# Engineering a nanobody against the phenylalanine–tRNA ligase beta subunit

Target, from the gammaproteobacterial phenylalanine–tRNA ligase beta subunit: MHPRLAKALDIDVDVIAFELQLTALVKRALPRAGELSRFPSVRRDLAFLVPEEVSWAALSSSVRTTVGPLLREVQLFDRYVGQGVEPGFKSLAMGLILQDNSRTLTDRDVDAVVADVVAVIEREHRARIRS

Starting nanobody: QVQLQESGGGLVQPGGSLRLSCAASGRTSSNYGMGWFRQAPGKGREFVASILRYSGITDYTDSVKGRFTISRDNAKNTMYLQMNNLKPEDTATYYCARRLYAGAGNGEEYFDHWGQGTQVTVSS

The target site combines helical residues, including Thr66, Val67, Arg108, Asp109, Ala112 and Asp116, with loop residues such as Pro69, Leu70, Asp100 and Arg103. The nanobody meets it mainly through its CDR2 and CDR3 loops. Numbering is sequential along each chain, rather than by an antibody scheme.

All structures and shifts in binding are predictions, not measurements. Each round alters the best design so far, called the template.

## Round 1: Arg53→Val

When Arg53→Val is applied, binding is expected to weaken greatly, so the template stays. In CDR2, Arg53 only grazes target Asp116, yet the variant cannot be placed reliably on the target. Arginine may support the loop's shape.

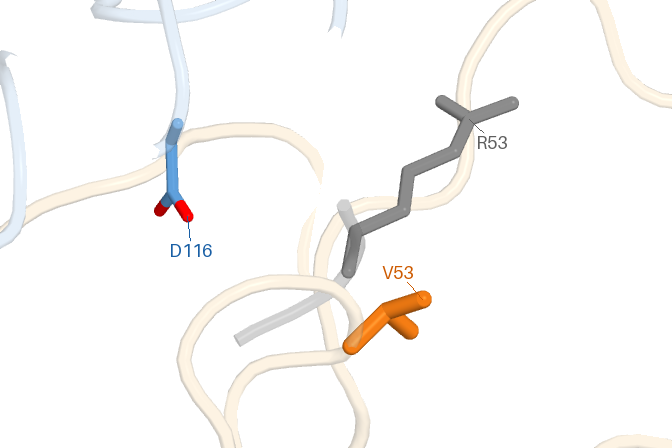
Arg53→Val near target Asp116, with the old side chain gray, the new one orange and the target blue. The close-ups each come from a single predicted structure, whose polar contacts are dashed; some don't hold up in repeat predictions, and the text doesn't count them.

## Round 2: Ala102→Pro and Gly105→Ala

In the variant with Ala102→Pro and Gly105→Ala, predicted binding is far stronger, and both CDR3 changes enter the template. Ala102 shares a backbone hydrogen bond with target Thr66; in the shifted pose, proline instead rests against target Pro69 and Leu70. The backbones of binder Ala104 and Ala105 gain hydrogen bonds to target Asp109, and binder Tyr110 gains one to target Arg103. A stiffer loop may help, but this round cannot apportion credit.

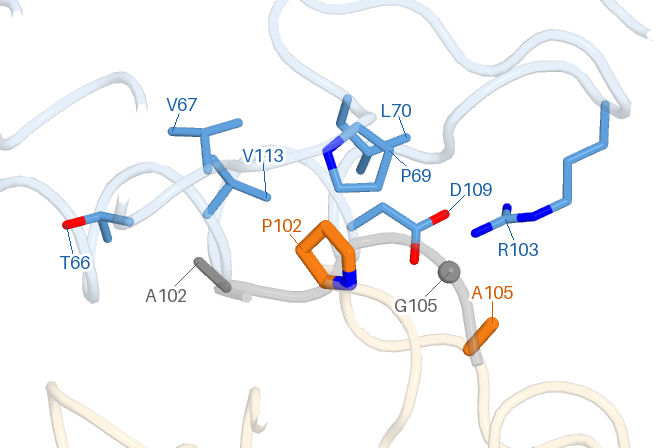
Ala102→Pro and Gly105→Ala with target Thr66, Pro69, Leu70 and Asp109.

## Round 3: Leu52→Arg

Computed against the template, Leu52→Arg is strongly negative for binding and is dropped. Both side chains lie against target Ala112 and Asp116 from CDR2, and arginine adds a salt bridge to the aspartate. These contacts do not explain the loss.

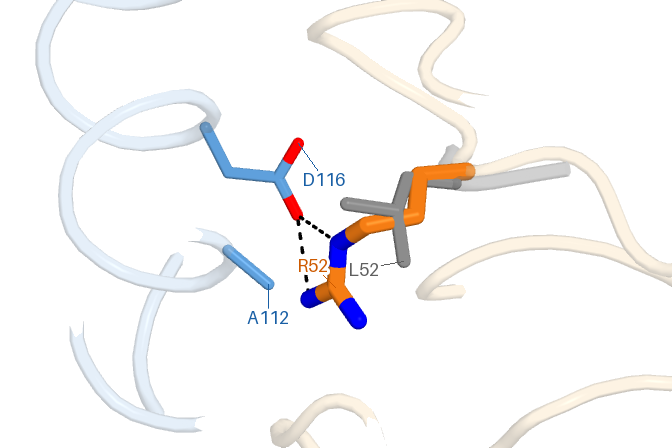
Leu52→Arg beside target Ala112 and Asp116.

## Round 4: Leu100→Ile

The Leu100→Ile variant is predicted to bind better and becomes the template. Neither side chain holds a steady target contact. However, its CDR3 neighbor Tyr101 now meets target Asp100 and replaces binder Tyr110 in hydrogen bonding to target Arg103, suggesting that beta-branched isoleucine adjusts the loop.

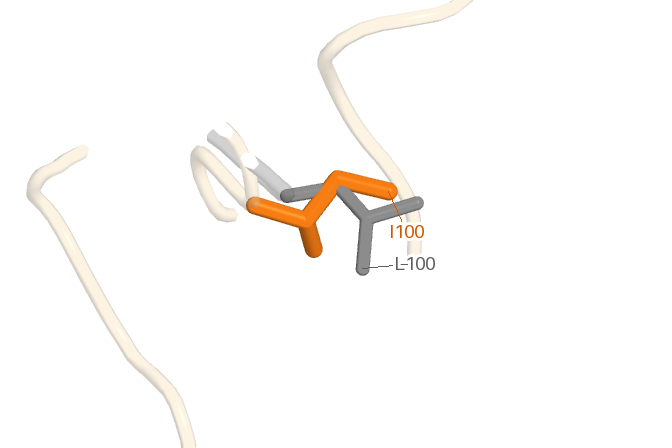
Leu100→Ile, with no target residue close enough to draw.

## Round 5: Pro102→Trp and Ala104→Val

Under Pro102→Trp and Ala104→Val, predicted affinity falls sharply, and neither is kept. Pro102 fits against target Val67, Pro69 and Leu70, and binder Ala104 against target Arg108. The variant finds no dependable pose, perhaps because one or both larger side chains crowd the interface.

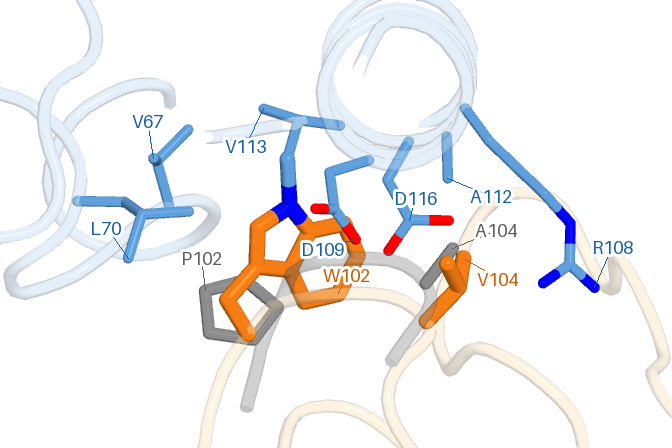
Pro102→Trp and Ala104→Val with target Val67, Leu70, Arg108 and Asp109.

## Round 6: Tyr32→Ser

When Tyr32→Ser is applied, binding is expected to weaken, so tyrosine stays. This CDR1 ring brushes the target from Thr65 to Pro69. Serine gains a hydrogen bond to the target's Thr66 backbone, but binder Tyr101 loses contacts with target Asp100 and Arg103, which may outweigh it.

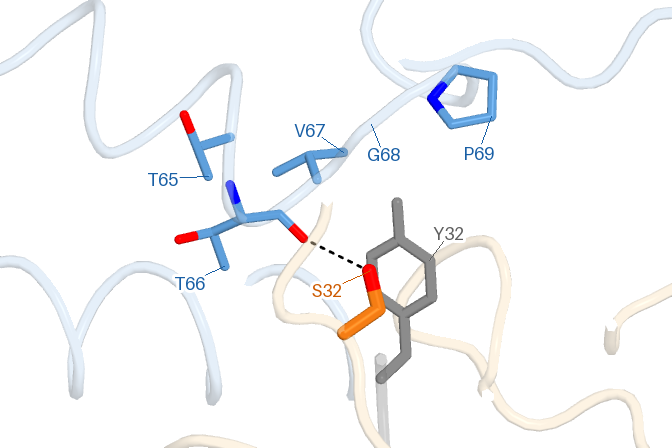
Tyr32→Ser beside target Thr65 through Pro69.

## Round 7: Gly103→Asp

In the Gly103→Asp variant, modelled binding is far weaker than in the template, which stands. This CDR3 glycine lies close to target Leu70, Asp109 and Val113. Aspartate yields no convincing pose, plausibly because it adds bulk and negative charge near an acidic residue.

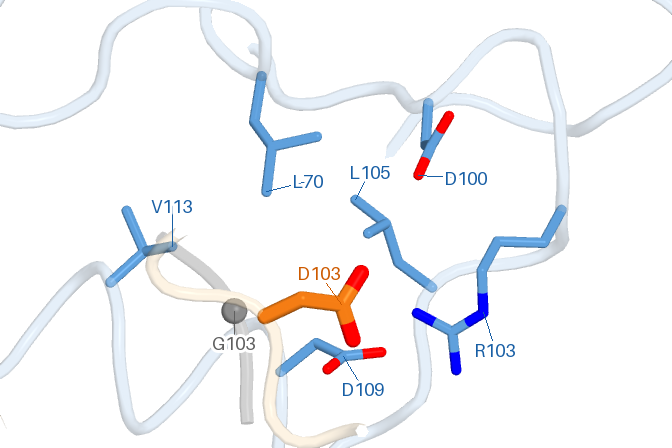
Gly103→Asp laid onto the template's pose, near target Leu70, Asp109 and Val113.

## Round 8: Tyr32→Thr

Computed against the template, Tyr32→Thr is negative for binding and is discarded. Threonine only skims the target. As with serine, binder Tyr101 loses packing against target Asp100, and binder Pro102 against target Pro69, so the Tyr32 ring may help position CDR3.

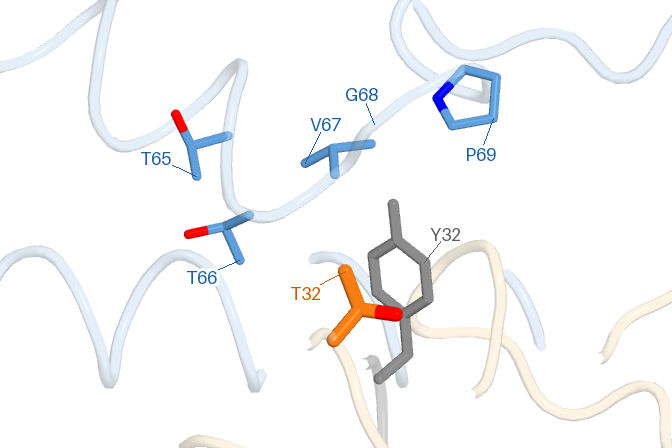
Tyr32→Thr beside target Thr65 through Pro69.

## Round 9: Pro102→Ala and Ala105→Gly

The variant with Pro102→Ala and Ala105→Gly is expected to bind far worse and is set aside. Restoring both starting residues leaves no reliable pose. The cause could be lost proline packing, a loosened backbone bond to target Asp109, or both.

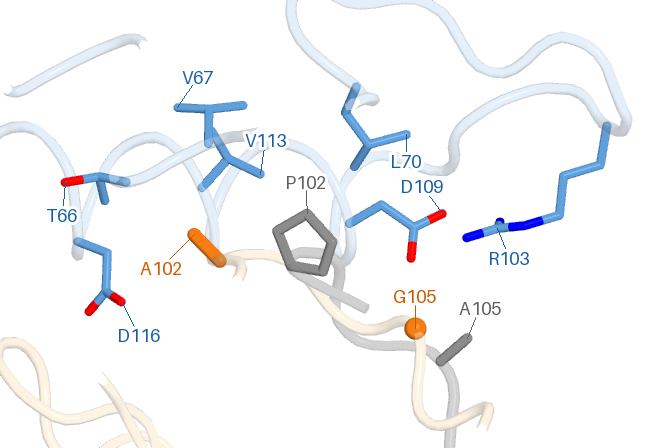
Pro102→Ala and Ala105→Gly with target Val67, Leu70 and Asp109.

## Round 10: Tyr101→Ser

Under Tyr101→Ser, expected affinity moves downward, and the template holds. Tyrosine lies against target Leu70 and hydrogen bonds to target Asp100 and Arg103. Serine keeps a hydroxyl but makes no lasting contact, apparently lacking the reach.

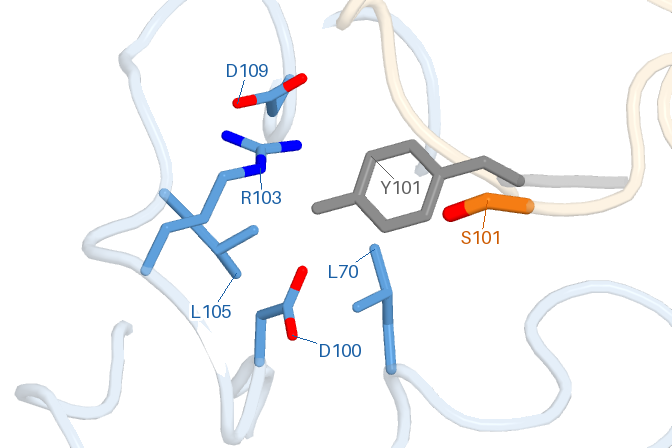
Tyr101→Ser with target Leu70, Asp100 and Arg103.

## Round 11: Pro102→Ala

When Pro102→Ala is applied alone, binding is predicted to weaken greatly, so proline remains. The pose becomes uncertain even with binder Ala105 present. This isolates proline's importance, which likely reflects its nonpolar fit, its backbone restraint, or both.

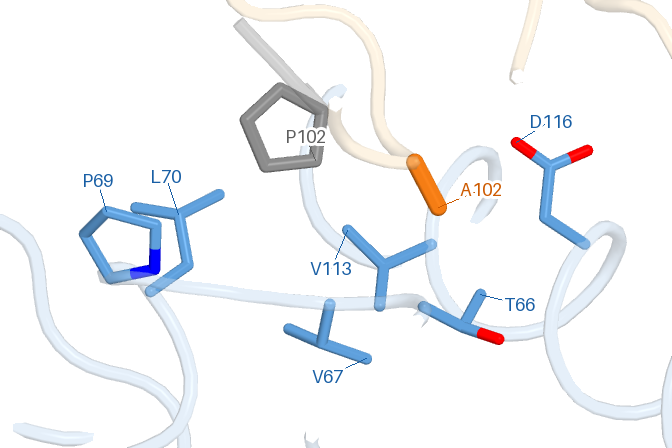
Pro102→Ala with target Val67, Pro69 and Leu70.

## Round 12: Tyr101→Arg

In the Tyr101→Arg variant, predicted binding is weaker, and the change is dropped. Arginine forms a salt bridge with target Asp100 but gives up tyrosine's contacts with target Leu70 and Arg103. Charge pairing seems a poor exchange for a ring that both packs and hydrogen bonds.

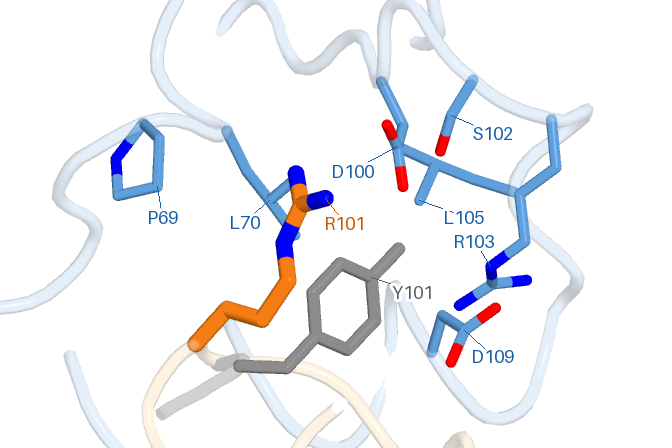
Tyr101→Arg with target Leu70, Asp100 and Arg103.

## Round 13: Arg53→Lys and Pro102→Phe

Computed against the template, Arg53→Lys with Pro102→Phe is strongly negative for binding, and neither is kept. No trustworthy pose emerges, although lysine preserves the charge. Losing proline could suffice, but the two effects cannot be separated.

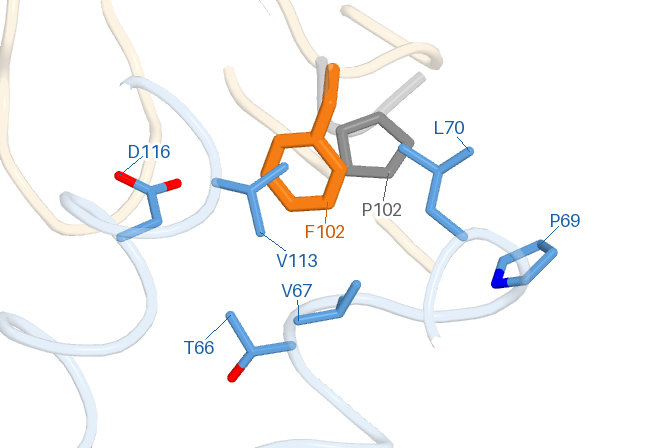
Pro102→Phe with target Val67, Pro69 and Leu70.

## Round 14: Tyr54→Arg and Ile57→Thr

The variant with Tyr54→Arg and Ile57→Thr is predicted to bind worse, so CDR2 stays as it is. Arginine retains tyrosine's packing against target Thr66, Asp116 and Val120, but loses contact with target Arg123 and the backbone hydrogen bond to Asp116. Repulsion between the arginines may contribute. Binder position 57 only grazes target Ala115 either way, though it may share responsibility.

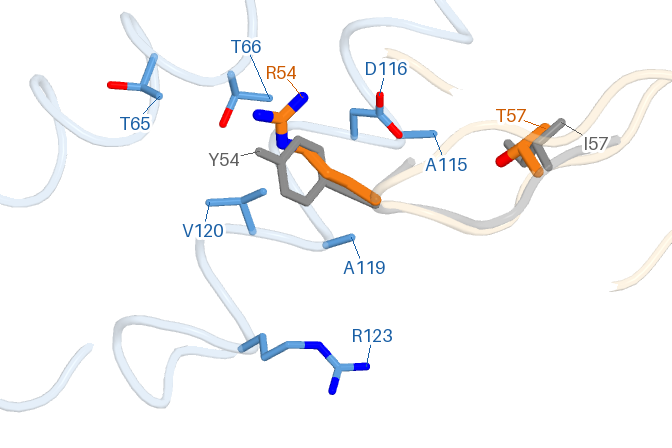
Tyr54→Arg and Ile57→Thr with target Thr66, Ala115, Asp116, Val120 and Arg123.

## Round 15: Ala104→Gln

Under Ala104→Gln, modelled affinity declines, and alanine stays. Glutamine preserves the contacts with target Arg108 and Asp109, adds a backbone hydrogen bond to Arg108 and reaches target Ala112. The contacts leave the decline unexplained.

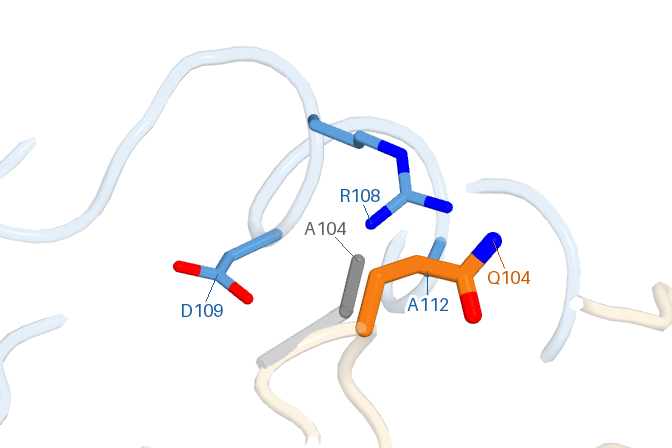
Ala104→Gln near target Arg108, Asp109 and Ala112, with the template laid onto the new pose.

## Round 16: Arg53→Tyr and Ser55→Ala

When Arg53→Tyr and Ser55→Ala are applied, binding is expected to weaken greatly, so both are discarded. The variant has no credible pose. Alanine lacks the hydroxyl through which Ser55 bonds to target Asp116, but replacing binder Arg53 may also be costly.

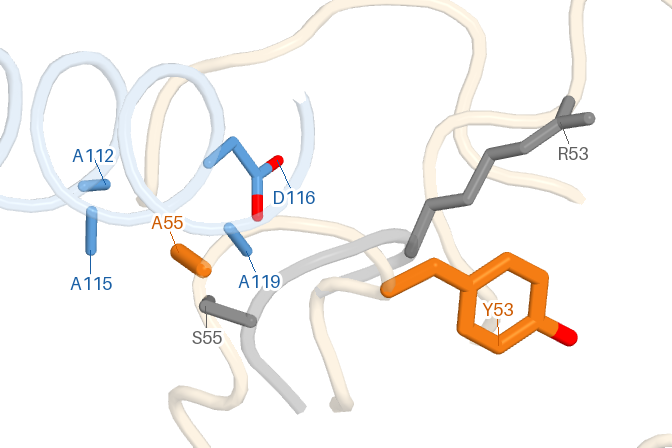
Arg53→Tyr and Ser55→Ala laid onto the template's pose, near target Ala115 and Asp116.

## Round 17: Leu52→Arg

In the Leu52→Arg variant, predicted binding is stronger than in the template, which it replaces. Arginine keeps leucine's contact with target Ala112 and forms a salt bridge with target Asp116, while binder Tyr54 loses its backbone bond to that aspartate.

The same change fares far worse in round 3, with the same salt bridge. Only Leu100→Ile distinguishes the two templates, so the reversal may reflect sequence context or variability in the prediction.

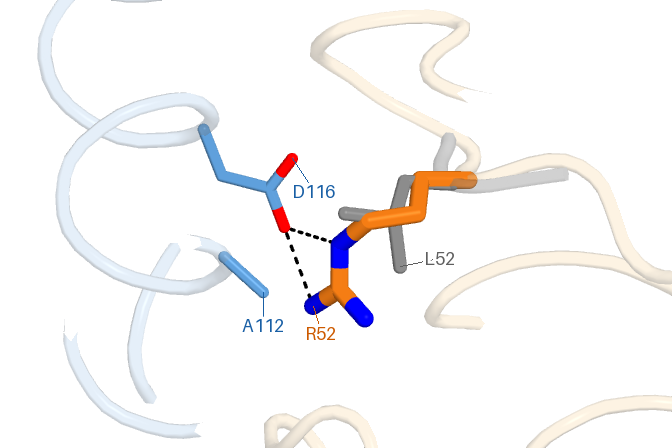
Leu52→Arg beside target Ala112 and Asp116.

## Round 18: Ser55→Ile

Computed against the template, Ser55→Ile is strongly negative for binding and is dropped. Serine nestles against target Ala115 and hydrogen bonds to target Asp116 through both backbone and side chain. Isoleucine keeps none of this, presumably being too bulky and nonpolar.

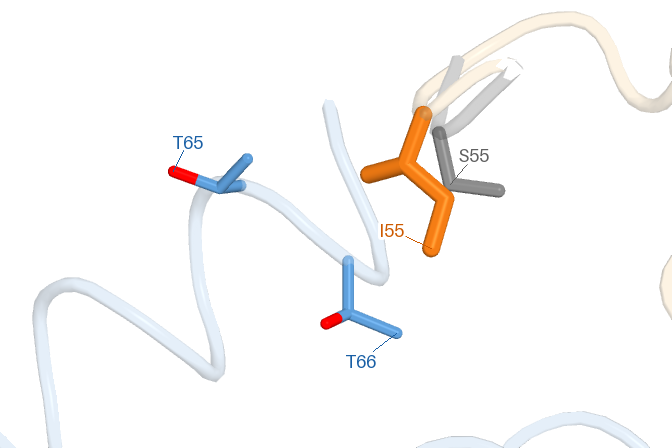
Ser55→Ile with target Thr65 and Thr66, with the template laid onto the new pose.

## What the target wants

The best design carries Leu52→Arg, Leu100→Ile, Ala102→Pro and Gly105→Ala. It has a confidently modelled interface and is predicted to bind far better than the start.

Final nanobody: QVQLQESGGGLVQPGGSLRLSCAASGRTSSNYGMGWFRQAPGKGREFVASIRRYSGITDYTDSVKGRFTISRDNAKNTMYLQMNNLKPEDTATYYCARRIYPGAANGEEYFDHWGQGTQVTVSS

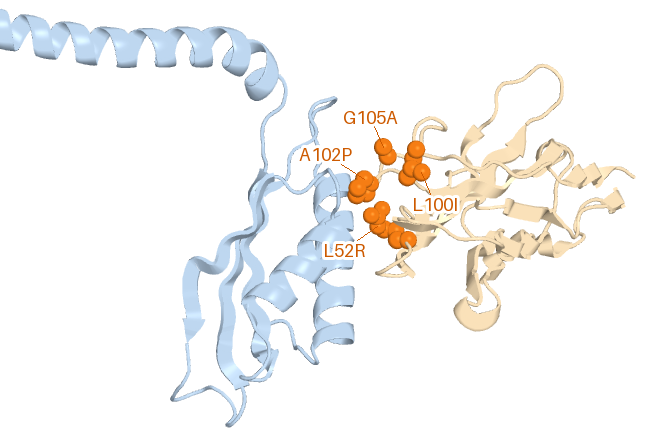
The final complex, with the target pale blue, the binder pale orange and the changed side chains as orange spheres.

In CDR2, the predictions favor surrounding target Asp116 with a small hydrogen bond donor at 55, tyrosine at 54 and, only alongside binder Ile100, arginine at 52. Binder Asp59 pairs with target Arg108 but is never varied.

In CDR3, they favor Tyr101 reaching target Leu70, Asp100 and Arg103, and rigid Pro102 on the target's nonpolar Val67, Pro69 and Leu70. Small residues appear to suit binder positions 103 to 105, where the backbone approaches target Asp109.

The predictions disfavor enlarging binder positions 55, 103 or 104, or trading Tyr101 for a salt bridge. They also favor keeping binder Tyr32, Arg53 and Ile100, which matter despite making little or no direct contact.